Researcher: A loop glutamate of the protein ApaG sits between two arginines of a nanobody in this design. Numbering is sequential along each chain, rather than by an antibody scheme.

The ApaG target: MKEFFQHAATTDGVTVRVAVNYLPEQSHPDAGKWFWVYHIRIENASHEPLRLRTRHWRITDGRGVVSHVDGEGVVGEQPLLAPGQSHDYVSGCPLTTPFGSMEGFYTFERADGEPAEVRIPFFPLAAPETAEGRSPR

The starting binder: QVQLQESGGGLVQAGGSLRLSCTTSGFTGSYFPKSWFRQAPGEEREFVGRIDLIPGSIRYADSVKGRFTISRDNAKNTFYLQMNSLKTEDTAVYYCAAFDIATNKLYWGQGTQVTVSS

A model of the two together, with the target as the first chain:
Amino acid sequence: MKEFFQHAATTDGVTVRVAVNYLPEQSHPDAGKWFWVYHIRIENASHEPLRLRTRHWRITDGRGVVSHVDGEGVVGEQPLLAPGQSHDYVSGCPLTTPFGSMEGFYTFERADGEPAEVRIPFFPLAAPETAEGRSPR
Amino acid sequence: QVQLQESGGGLVQAGGSLRLSCTTSGFTGSYFPKSWFRQAPGEEREFVGRIDLIPGSIRYADSVKGRFTISRDNAKNTFYLQMNSLKTEDTAVYYCAAFDIATNKLYWGQGTQVTVSS
Repeated sequence: MKEFFQHAATTDGVTVRVAVNYLPEQSHPDAGKWFWVYHIRIENASHEPLRLRTRHWRITDGRGVVSHVDGEGVVGEQPLLAPGQSHDYVSGCPLTTPFGSMEGFYTFERADGEPAEVRIPFFPLAAPETAEGRSPR
Repeated sequence: QVQLQESGGGLVQAGGSLRLSCTTSGFTGSYFPKSWFRQAPGEEREFVGRIDLIPGSIRYADSVKGRFTISRDNAKNTFYLQMNSLKTEDTAVYYCAAFDIATNKLYWGQGTQVTVSS
């Protein structure tokens, strides 16, 4: 059976799973534009409720240039995950190179208001060989 | 200039129906998740539903599943929230939102009031 999520990381009973795919219909390699869609599932297997508050991404392109994305929530939501609950969302990442990577973390809020940092696994962004165009500078 | 504008709010009896519209403009590209949220007085903003980017699925909050339906009309740059079997606890300001994945930025409308009377 093929696993839908190829990447995962667990922090203190919270697992973040990632499935990433190159999206050709939103990519224009001849114009130096490549696009990936990623599906994330966050599973709370701890014994406490956690509310997702912020996301923090480190995005590295094929030239080694690092960009950071920091913001509230995920696609406009700050979900409360009771013990045993999960949350899914889909988003995307544009690059000007046919390769790169993403990694980062979420900050959750515990019931007592204290923060809990949950790691997002590293995952590569790779276009298929037939979609490798010219990377603009 | 990215803009979202809600319309269609108002007063409705419990058990009734109401359709909200959100007109969008100024977005680059054709793929951005579009969402509805709501906020009752003194409460945090609550997710209602979203049209996901891929595979084009629509996700609803448990509290509205089976009663609310999201649809869109791409020719009019508009998406809708059809609300059926309304309950007094559905009373809130309803916001539409869209996420521009090219800029990683979330945009909000100004909100429209929905009041459900018993």

Modeller: Every structure and outcome here is a computed prediction about the interface, not a measurement. That glutamate, target Glu77, forms salt bridges with the binder's Arg50 and Arg59 in CDR2 and lies against its framework residues Phe37 and Phe47. Each mutant is compared with the template, the best design so far.

Researcher: Take Y31H+R59I+N104F. Besides replacing Arg59, it removes CDR1's Tyr31, which rests on target Leu23, Glu25 and Gln26, and CDR3's Asn104, which hydrogen-bonds to target Arg55 and touches Val69.

Modeller: Predicted binding is weaker, so the template stays. No reliable pose emerges. Isoleucine cannot keep the salt bridge, but any of the three changes could be responsible.

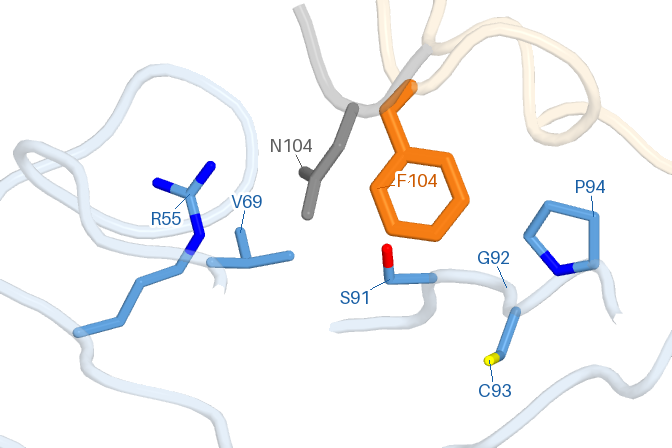
N104F near target Arg55, Val69 and Ser91, with the old side chain gray, the new one orange and target residues blue. Dashes in these pictures mark polar contacts in a single prediction; a bond that most other predictions lack is treated as absent in the text.

Researcher: What about I54M+P55I+A102L? In CDR2, Ile54 grazes target Val90 and Pro55 has no consistent partner; in CDR3, Ala102 just reaches target Pro94.

Modeller: The modelled interaction gets much stronger, and this becomes the template. Met54 lies on target Val37 and Val90, Ile55 on target His39, Asp88, Tyr89 and Val90, and Leu102 on target Gln26 and Phe35. Together they probably bury more nonpolar surface along the target's strands. Binder Arg50 gains a hydrogen bond to target Val75's backbone, and Asn104 bonds to target Ser91 and Gly92's backbone, though framework Glu44 loses its salt bridge to target Arg53.

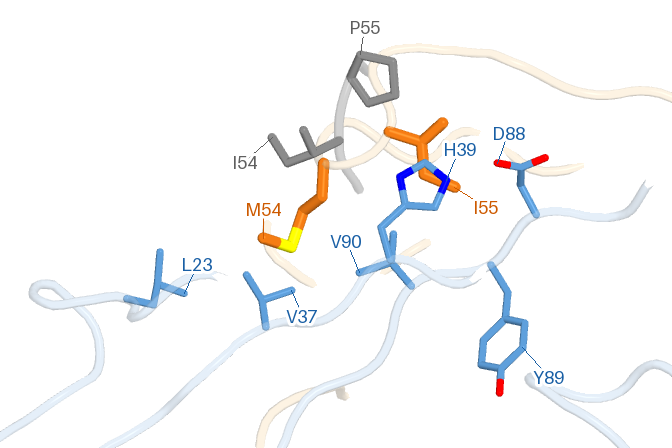
I54M+P55I near target Val37, His39 and Val90, with the old binder laid onto the new pose.

Researcher: And Y31T+N104Y+L106Q? Binder Asn104 holds those hydrogen bonds, while Tyr31 now only brushes target Glu25, and CDR3's Leu106 skims target Val75 and Gly76.

Modeller: This mutant is expected to be a weaker binder. Thr31 meets target Gln26, and Gln106 hardly reaches target Gly76. Tyr104 lies against target Val69 and Gly92, keeping the backbone bond but not the one to Ser91, a loss that may contribute.

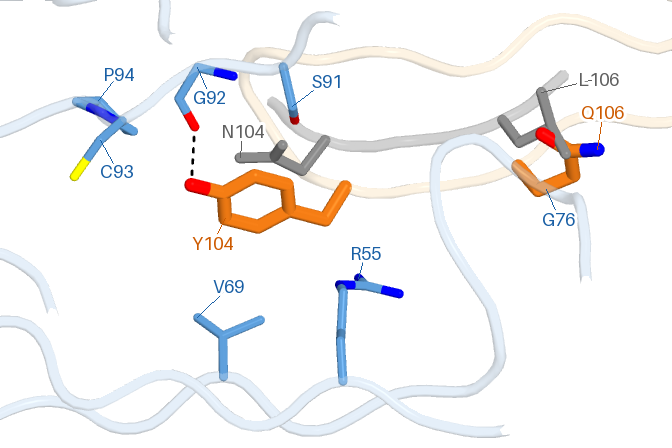
N104Y+L106Q beside target Val69, Gly76, Ser91 and Gly92.

Researcher: How does D52I+F99Y fare? CDR2's Asp52 grazes target Val90, and CDR3's Phe99 sits against target Val75 and Ser91.

Modeller: Predicted binding is much weaker. The binder has no dependable placement, so contacts cannot explain the result, and this mutant alone cannot separate the changes.

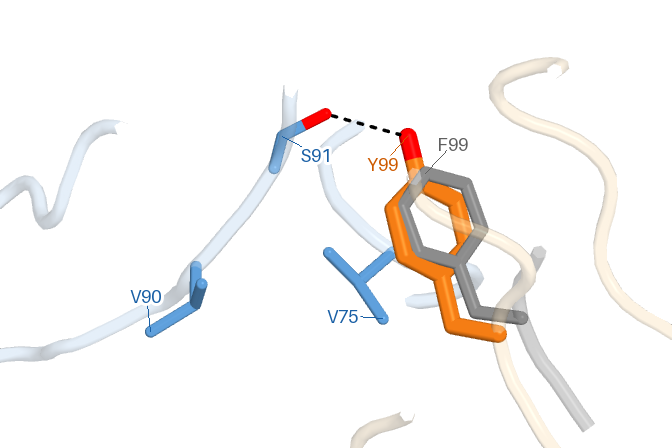
F99Y with target Val75, Val90 and Ser91.

Researcher: What does I101Q do? In CDR3, Ile101 contacts target Phe35 and Ser91.

Modeller: The modelled interaction gets weaker. Gln101 keeps only the Phe35 contact, while binder Ile55 leaves target Tyr89 and Asn104 loses its bond to target Gly92. A polar amide probably suits this aromatic neighbour less than a branched hydrocarbon does.

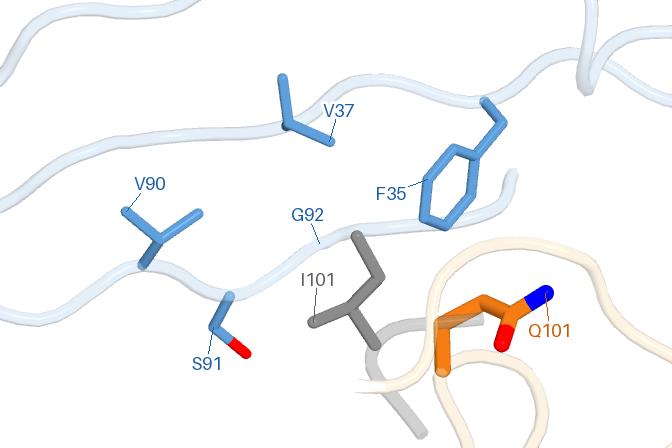
I101Q among target Phe35, Val37 and Ser91.

Researcher: Consider G29F+D52I. CDR1's Gly29 makes no lasting contact, and binder Asp52 is at the edge of target Val90.

Modeller: A much weaker binder is expected, with no trustworthy pose to inspect. D52I is a suspect, having now appeared in two such mutants, but replacing a flexible glycine could also disturb CDR1.

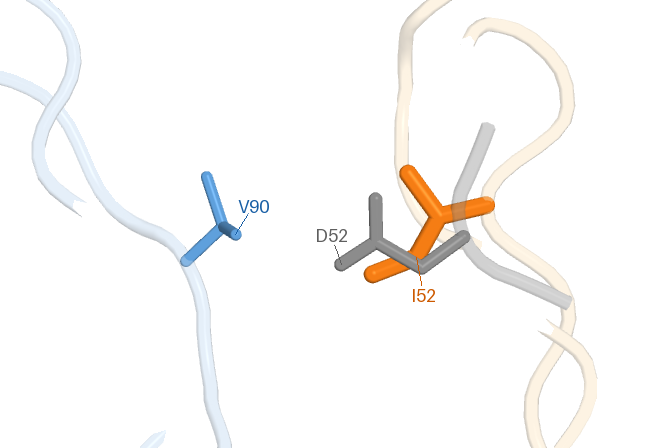
D52I beside target Val90, with the mutant laid onto the earlier design's pose.

Researcher: And M54L+R59H? Binder Met54 covers target Val37 and Val90, and Arg59 pairs with target Glu77.

Modeller: Predicted binding becomes far weaker, and the pose is uncertain. Histidine is shorter than arginine and mostly neutral, so it probably gives up the salt bridge. Leucine's branched shape may matter too.

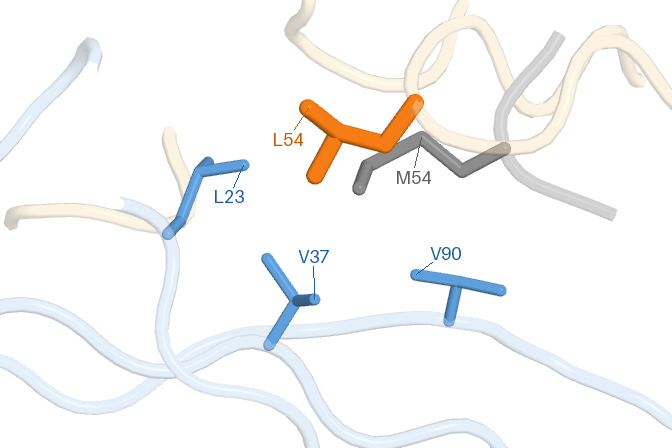
M54L near target Leu23, Val37 and Val90.

Researcher: What happens with Y31H+L102H? Binder Tyr31 lightly touches target Glu25, while Leu102 leans on target Gln26 and Phe35.

Modeller: The modelled interaction gets much weaker. His31 has no regular partner, and binder Ile55 loses target Tyr89. His102 keeps both contacts and even hydrogen-bonds to target Gln26. That bond may not repay the cost of burying a polar ring, though neither change is isolated.

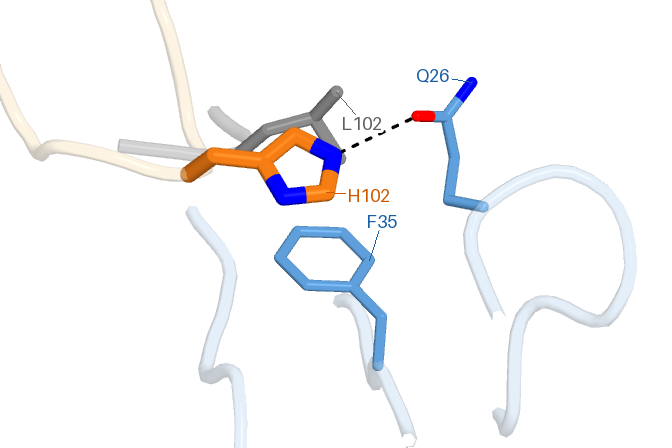
L102H against target Gln26 and Phe35.

Researcher: Take R50Y+I55L+R59D. Both binder arginines pair with target Glu77, Arg50 also holds target Val75, and Ile55 spans target His39 and Asp88 to Val90.

Modeller: It is expected to be a far weaker binder, and it sits differently. Tyr50 meets target Gln26, Phe35 and Pro94; Leu55 moves to a patch including target Tyr38 and Trp57; Asp59 forms a salt bridge with target Lys33. Removing both positive partners of Glu77 plausibly unmoors the original pose.

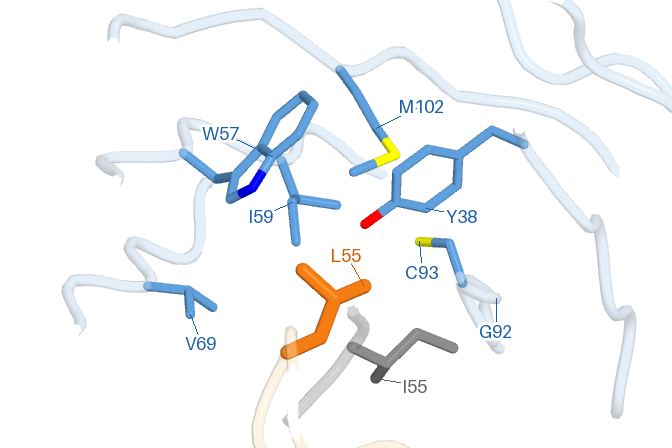
I55L near target Tyr38, Trp57 and Ile59, with the old binder laid onto the new pose.

Researcher: What of Y31M+R50K+N104Y? Binder Tyr31 skims target Glu25, Arg50 engages target Val75 and Glu77, and Asn104 bonds to target Ser91 and Gly92.

Modeller: Much weaker binding is predicted, without a settled pose to show why. Lysine keeps the charge but lacks arginine's broad array of hydrogen-bond donors, one possible cause among three.

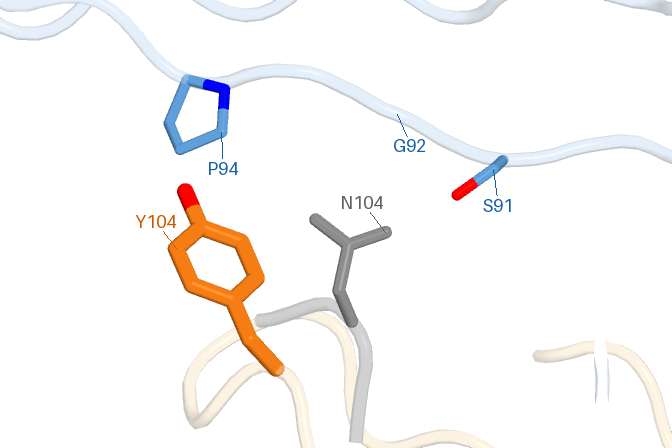
N104Y near target Ser91, Gly92 and Pro94, with the mutant laid onto the earlier design's pose.

Researcher: And R59I+I101V+N104V? Binder Arg59 pairs with target Glu77, Ile101 touches target Phe35 and Ser91, and Asn104 bonds to target Ser91 and Gly92.

Modeller: The modelled interaction gets far weaker, and no placement is convincing. The new side chains can form neither salt bridges nor hydrogen bonds, and valine is smaller than isoleucine, so several losses may add up.

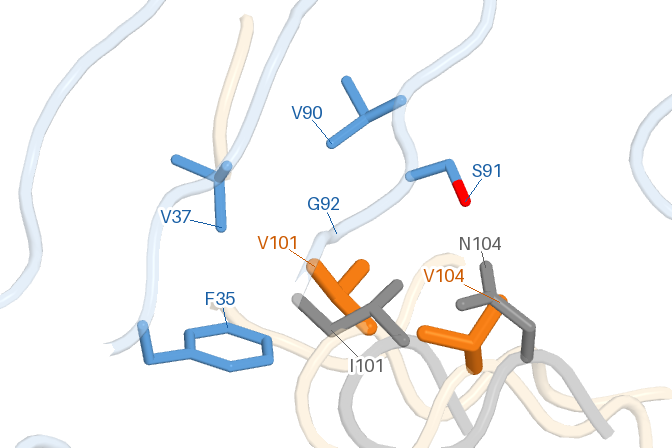
I101V+N104V beside target Phe35, Ser91 and Gly92.

Researcher: What about F99Y alone, where binder Phe99 rests on target Val75 and Ser91?

Modeller: Predicted binding is stronger, and F99Y joins the template. Tyr99 keeps both contacts and adds a hydrogen bond to target Ser91. The likely benefit is a hydroxyl that finds a partner without sacrificing the ring's fit. This also points to D52I as the liability in D52I+F99Y.

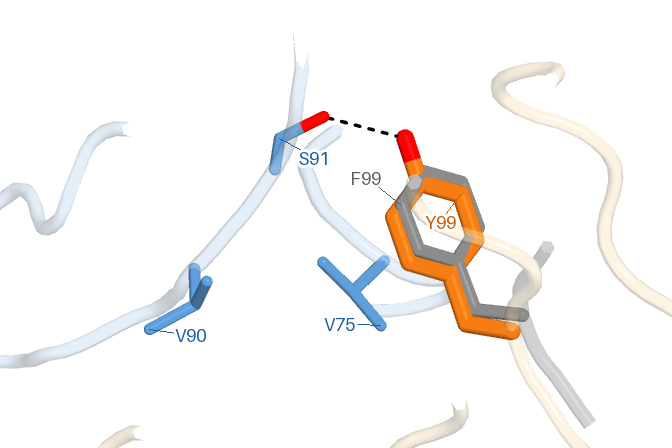
F99Y beside target Val75, Val90 and Ser91.

Researcher: How does D52Y compare? Binder Asp52 still only grazes target Val90.

Modeller: This one is expected to be a much weaker binder. Tyr52 lies on target Tyr89 and Val90, but the pose shifts. Despite new contacts, including a Tyr99 hydrogen bond to target Arg55, binder Tyr31 loses target Glu25 and Ile55 loses target His39. The large ring seems to fit only by displacing the binder.

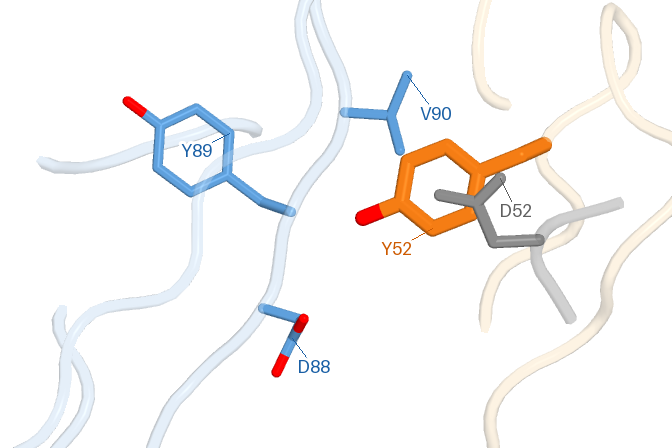
D52Y near target Asp88, Tyr89 and Val90.

Researcher: And Y31I+R50K? In this template, binder Tyr31 lies on target Leu23, Glu25 and Gln26 and hydrogen-bonds to Glu25. Arg50 holds target Val75 and Glu77.

Modeller: The modelled interaction gets much weaker. Ile31 finds no stable contact, and Lys50 keeps the salt bridge but loses both the packing and the backbone bond at target Val75. Binder Phe37 and Tyr99 also stop packing against target Glu77 and Ser91, respectively. Charge alone may be insufficient at position 50.

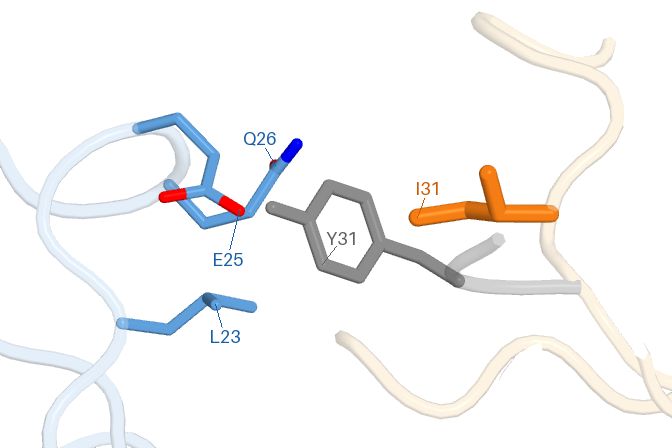
Y31I with target Leu23, Glu25 and Gln26.

Researcher: Then Y31I by itself, replacing that same ring and its bond to target Glu25?

Modeller: Predicted binding is weaker. Ile31 touches only target Gln26, probably lacking tyrosine's reach and hydroxyl. The drop is smaller than with Y31I+R50K, suggesting that R50K carries its own cost.

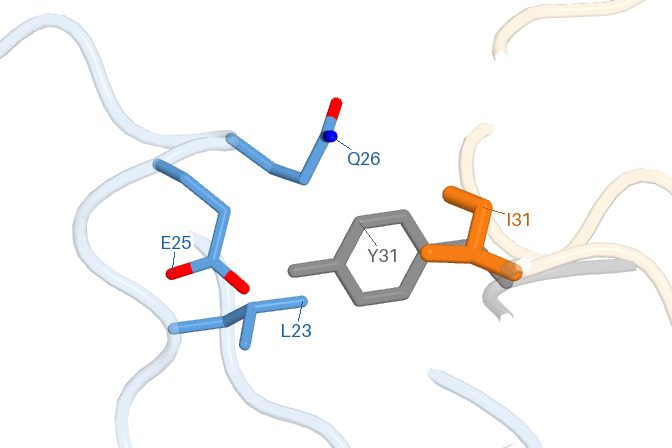
Y31I alone, beside target Leu23, Glu25 and Gln26.

Researcher: What does N104H do? Binder Asn104 hydrogen-bonds to target Ser91 and the backbone of Gly92.

Modeller: A weaker binder is expected, although His104 keeps both bonds. Binder Ile55 loses its contact with target Asp88, but the local contacts do not explain the result.

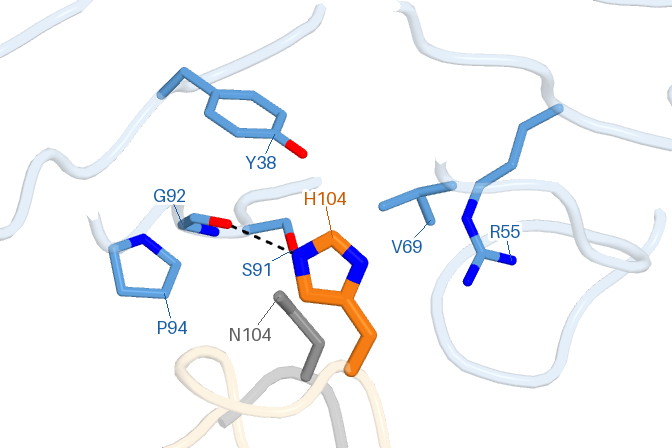
N104H among target Val69, Ser91 and Gly92.

Researcher: And I55R? Binder Ile55 lies across target His39, Asp88, Tyr89 and Val90.

Modeller: The modelled interaction gets far weaker. Arg55 merely brushes target Phe4 and His39, with no salt bridge to Asp88. A long, charged side chain apparently cannot replace compact nonpolar packing here.

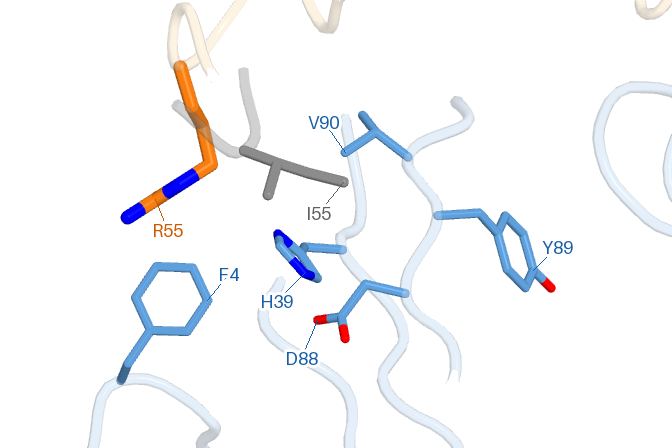
I55R near target Phe4, His39, Asp88 and Val90.

Researcher: What about D52I+S57K? Binder Asp52 just reaches target Val90, and CDR2's Ser57 has no consistent contact.

Modeller: Predicted binding is stronger, and both changes enter the template. Ile52 settles against target Val90, and Lys57 against target Asp88, though close to the like charge of target Arg41. Binder Leu106 gains packing with target Val75, while Tyr31 loses its packing but keeps its hydrogen bond. This mutant differs from the earlier D52I+F99Y only by S57K, so the lysine appears to make Ile52 acceptable. The contacts do not clearly show how.

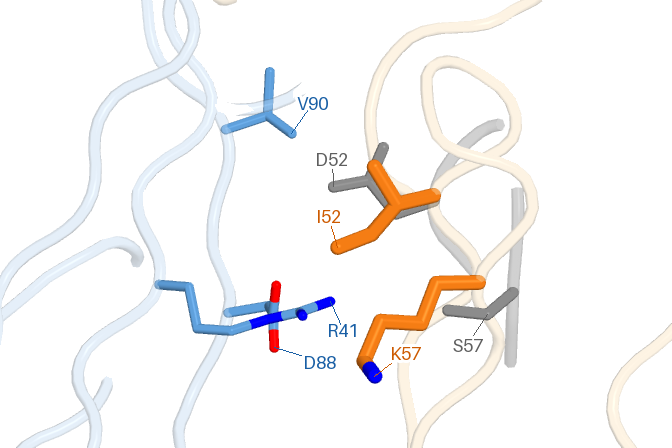
D52I+S57K beside target Arg41, Asp88 and Val90.

Researcher: Which design is best overall?

Modeller: That one, carrying D52I+I54M+P55I+S57K+F99Y+A102L. It is expected to be a much stronger binder than the starting nanobody, and its interface is predicted with confidence.

Its sequence: QVQLQESGGGLVQAGGSLRLSCTTSGFTGSYFPKSWFRQAPGEEREFVGRIILMIGKIRYADSVKGRFTISRDNAKNTFYLQMNSLKTEDTAVYYCAAYDILTNKLYWGQGTQVTVSS

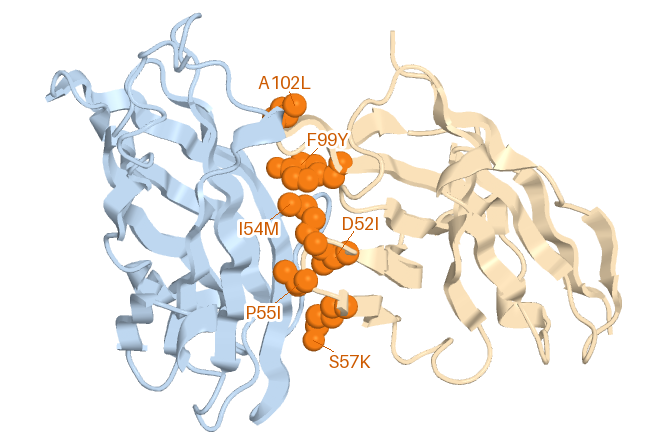
The whole final complex, with the target pale blue, the binder pale orange and side chains that differ from the start as orange spheres.

Researcher: So what does this target want from a binder?

Modeller: At the target's Val75 to Glu77 loop, the predictions favor arginines at binder positions 50 and 59, supported by Phe37, Phe47 and Leu106. Across target Phe35, Val37, His39 and Val90, they favor nonpolar side chains: binder Met54, Ile55, Ile101 and Leu102. They also favor well-placed hydrogen bonds, from binder Tyr99 and Asn104 to target Ser91, from Asn104 to target Gly92's backbone, and from Tyr31 to Glu25 in the target's helix. Binder Ile52 is favored only in the company of Lys57.

They disfavor arginine at binder position 55, glutamine at 101, tyrosine at 52, isoleucine at 31 and histidine at 104. Every mutant replacing Arg50 or Arg59 also has weaker predicted binding, although each carries other changes, and even lysine appears unable to stand in for Arg50.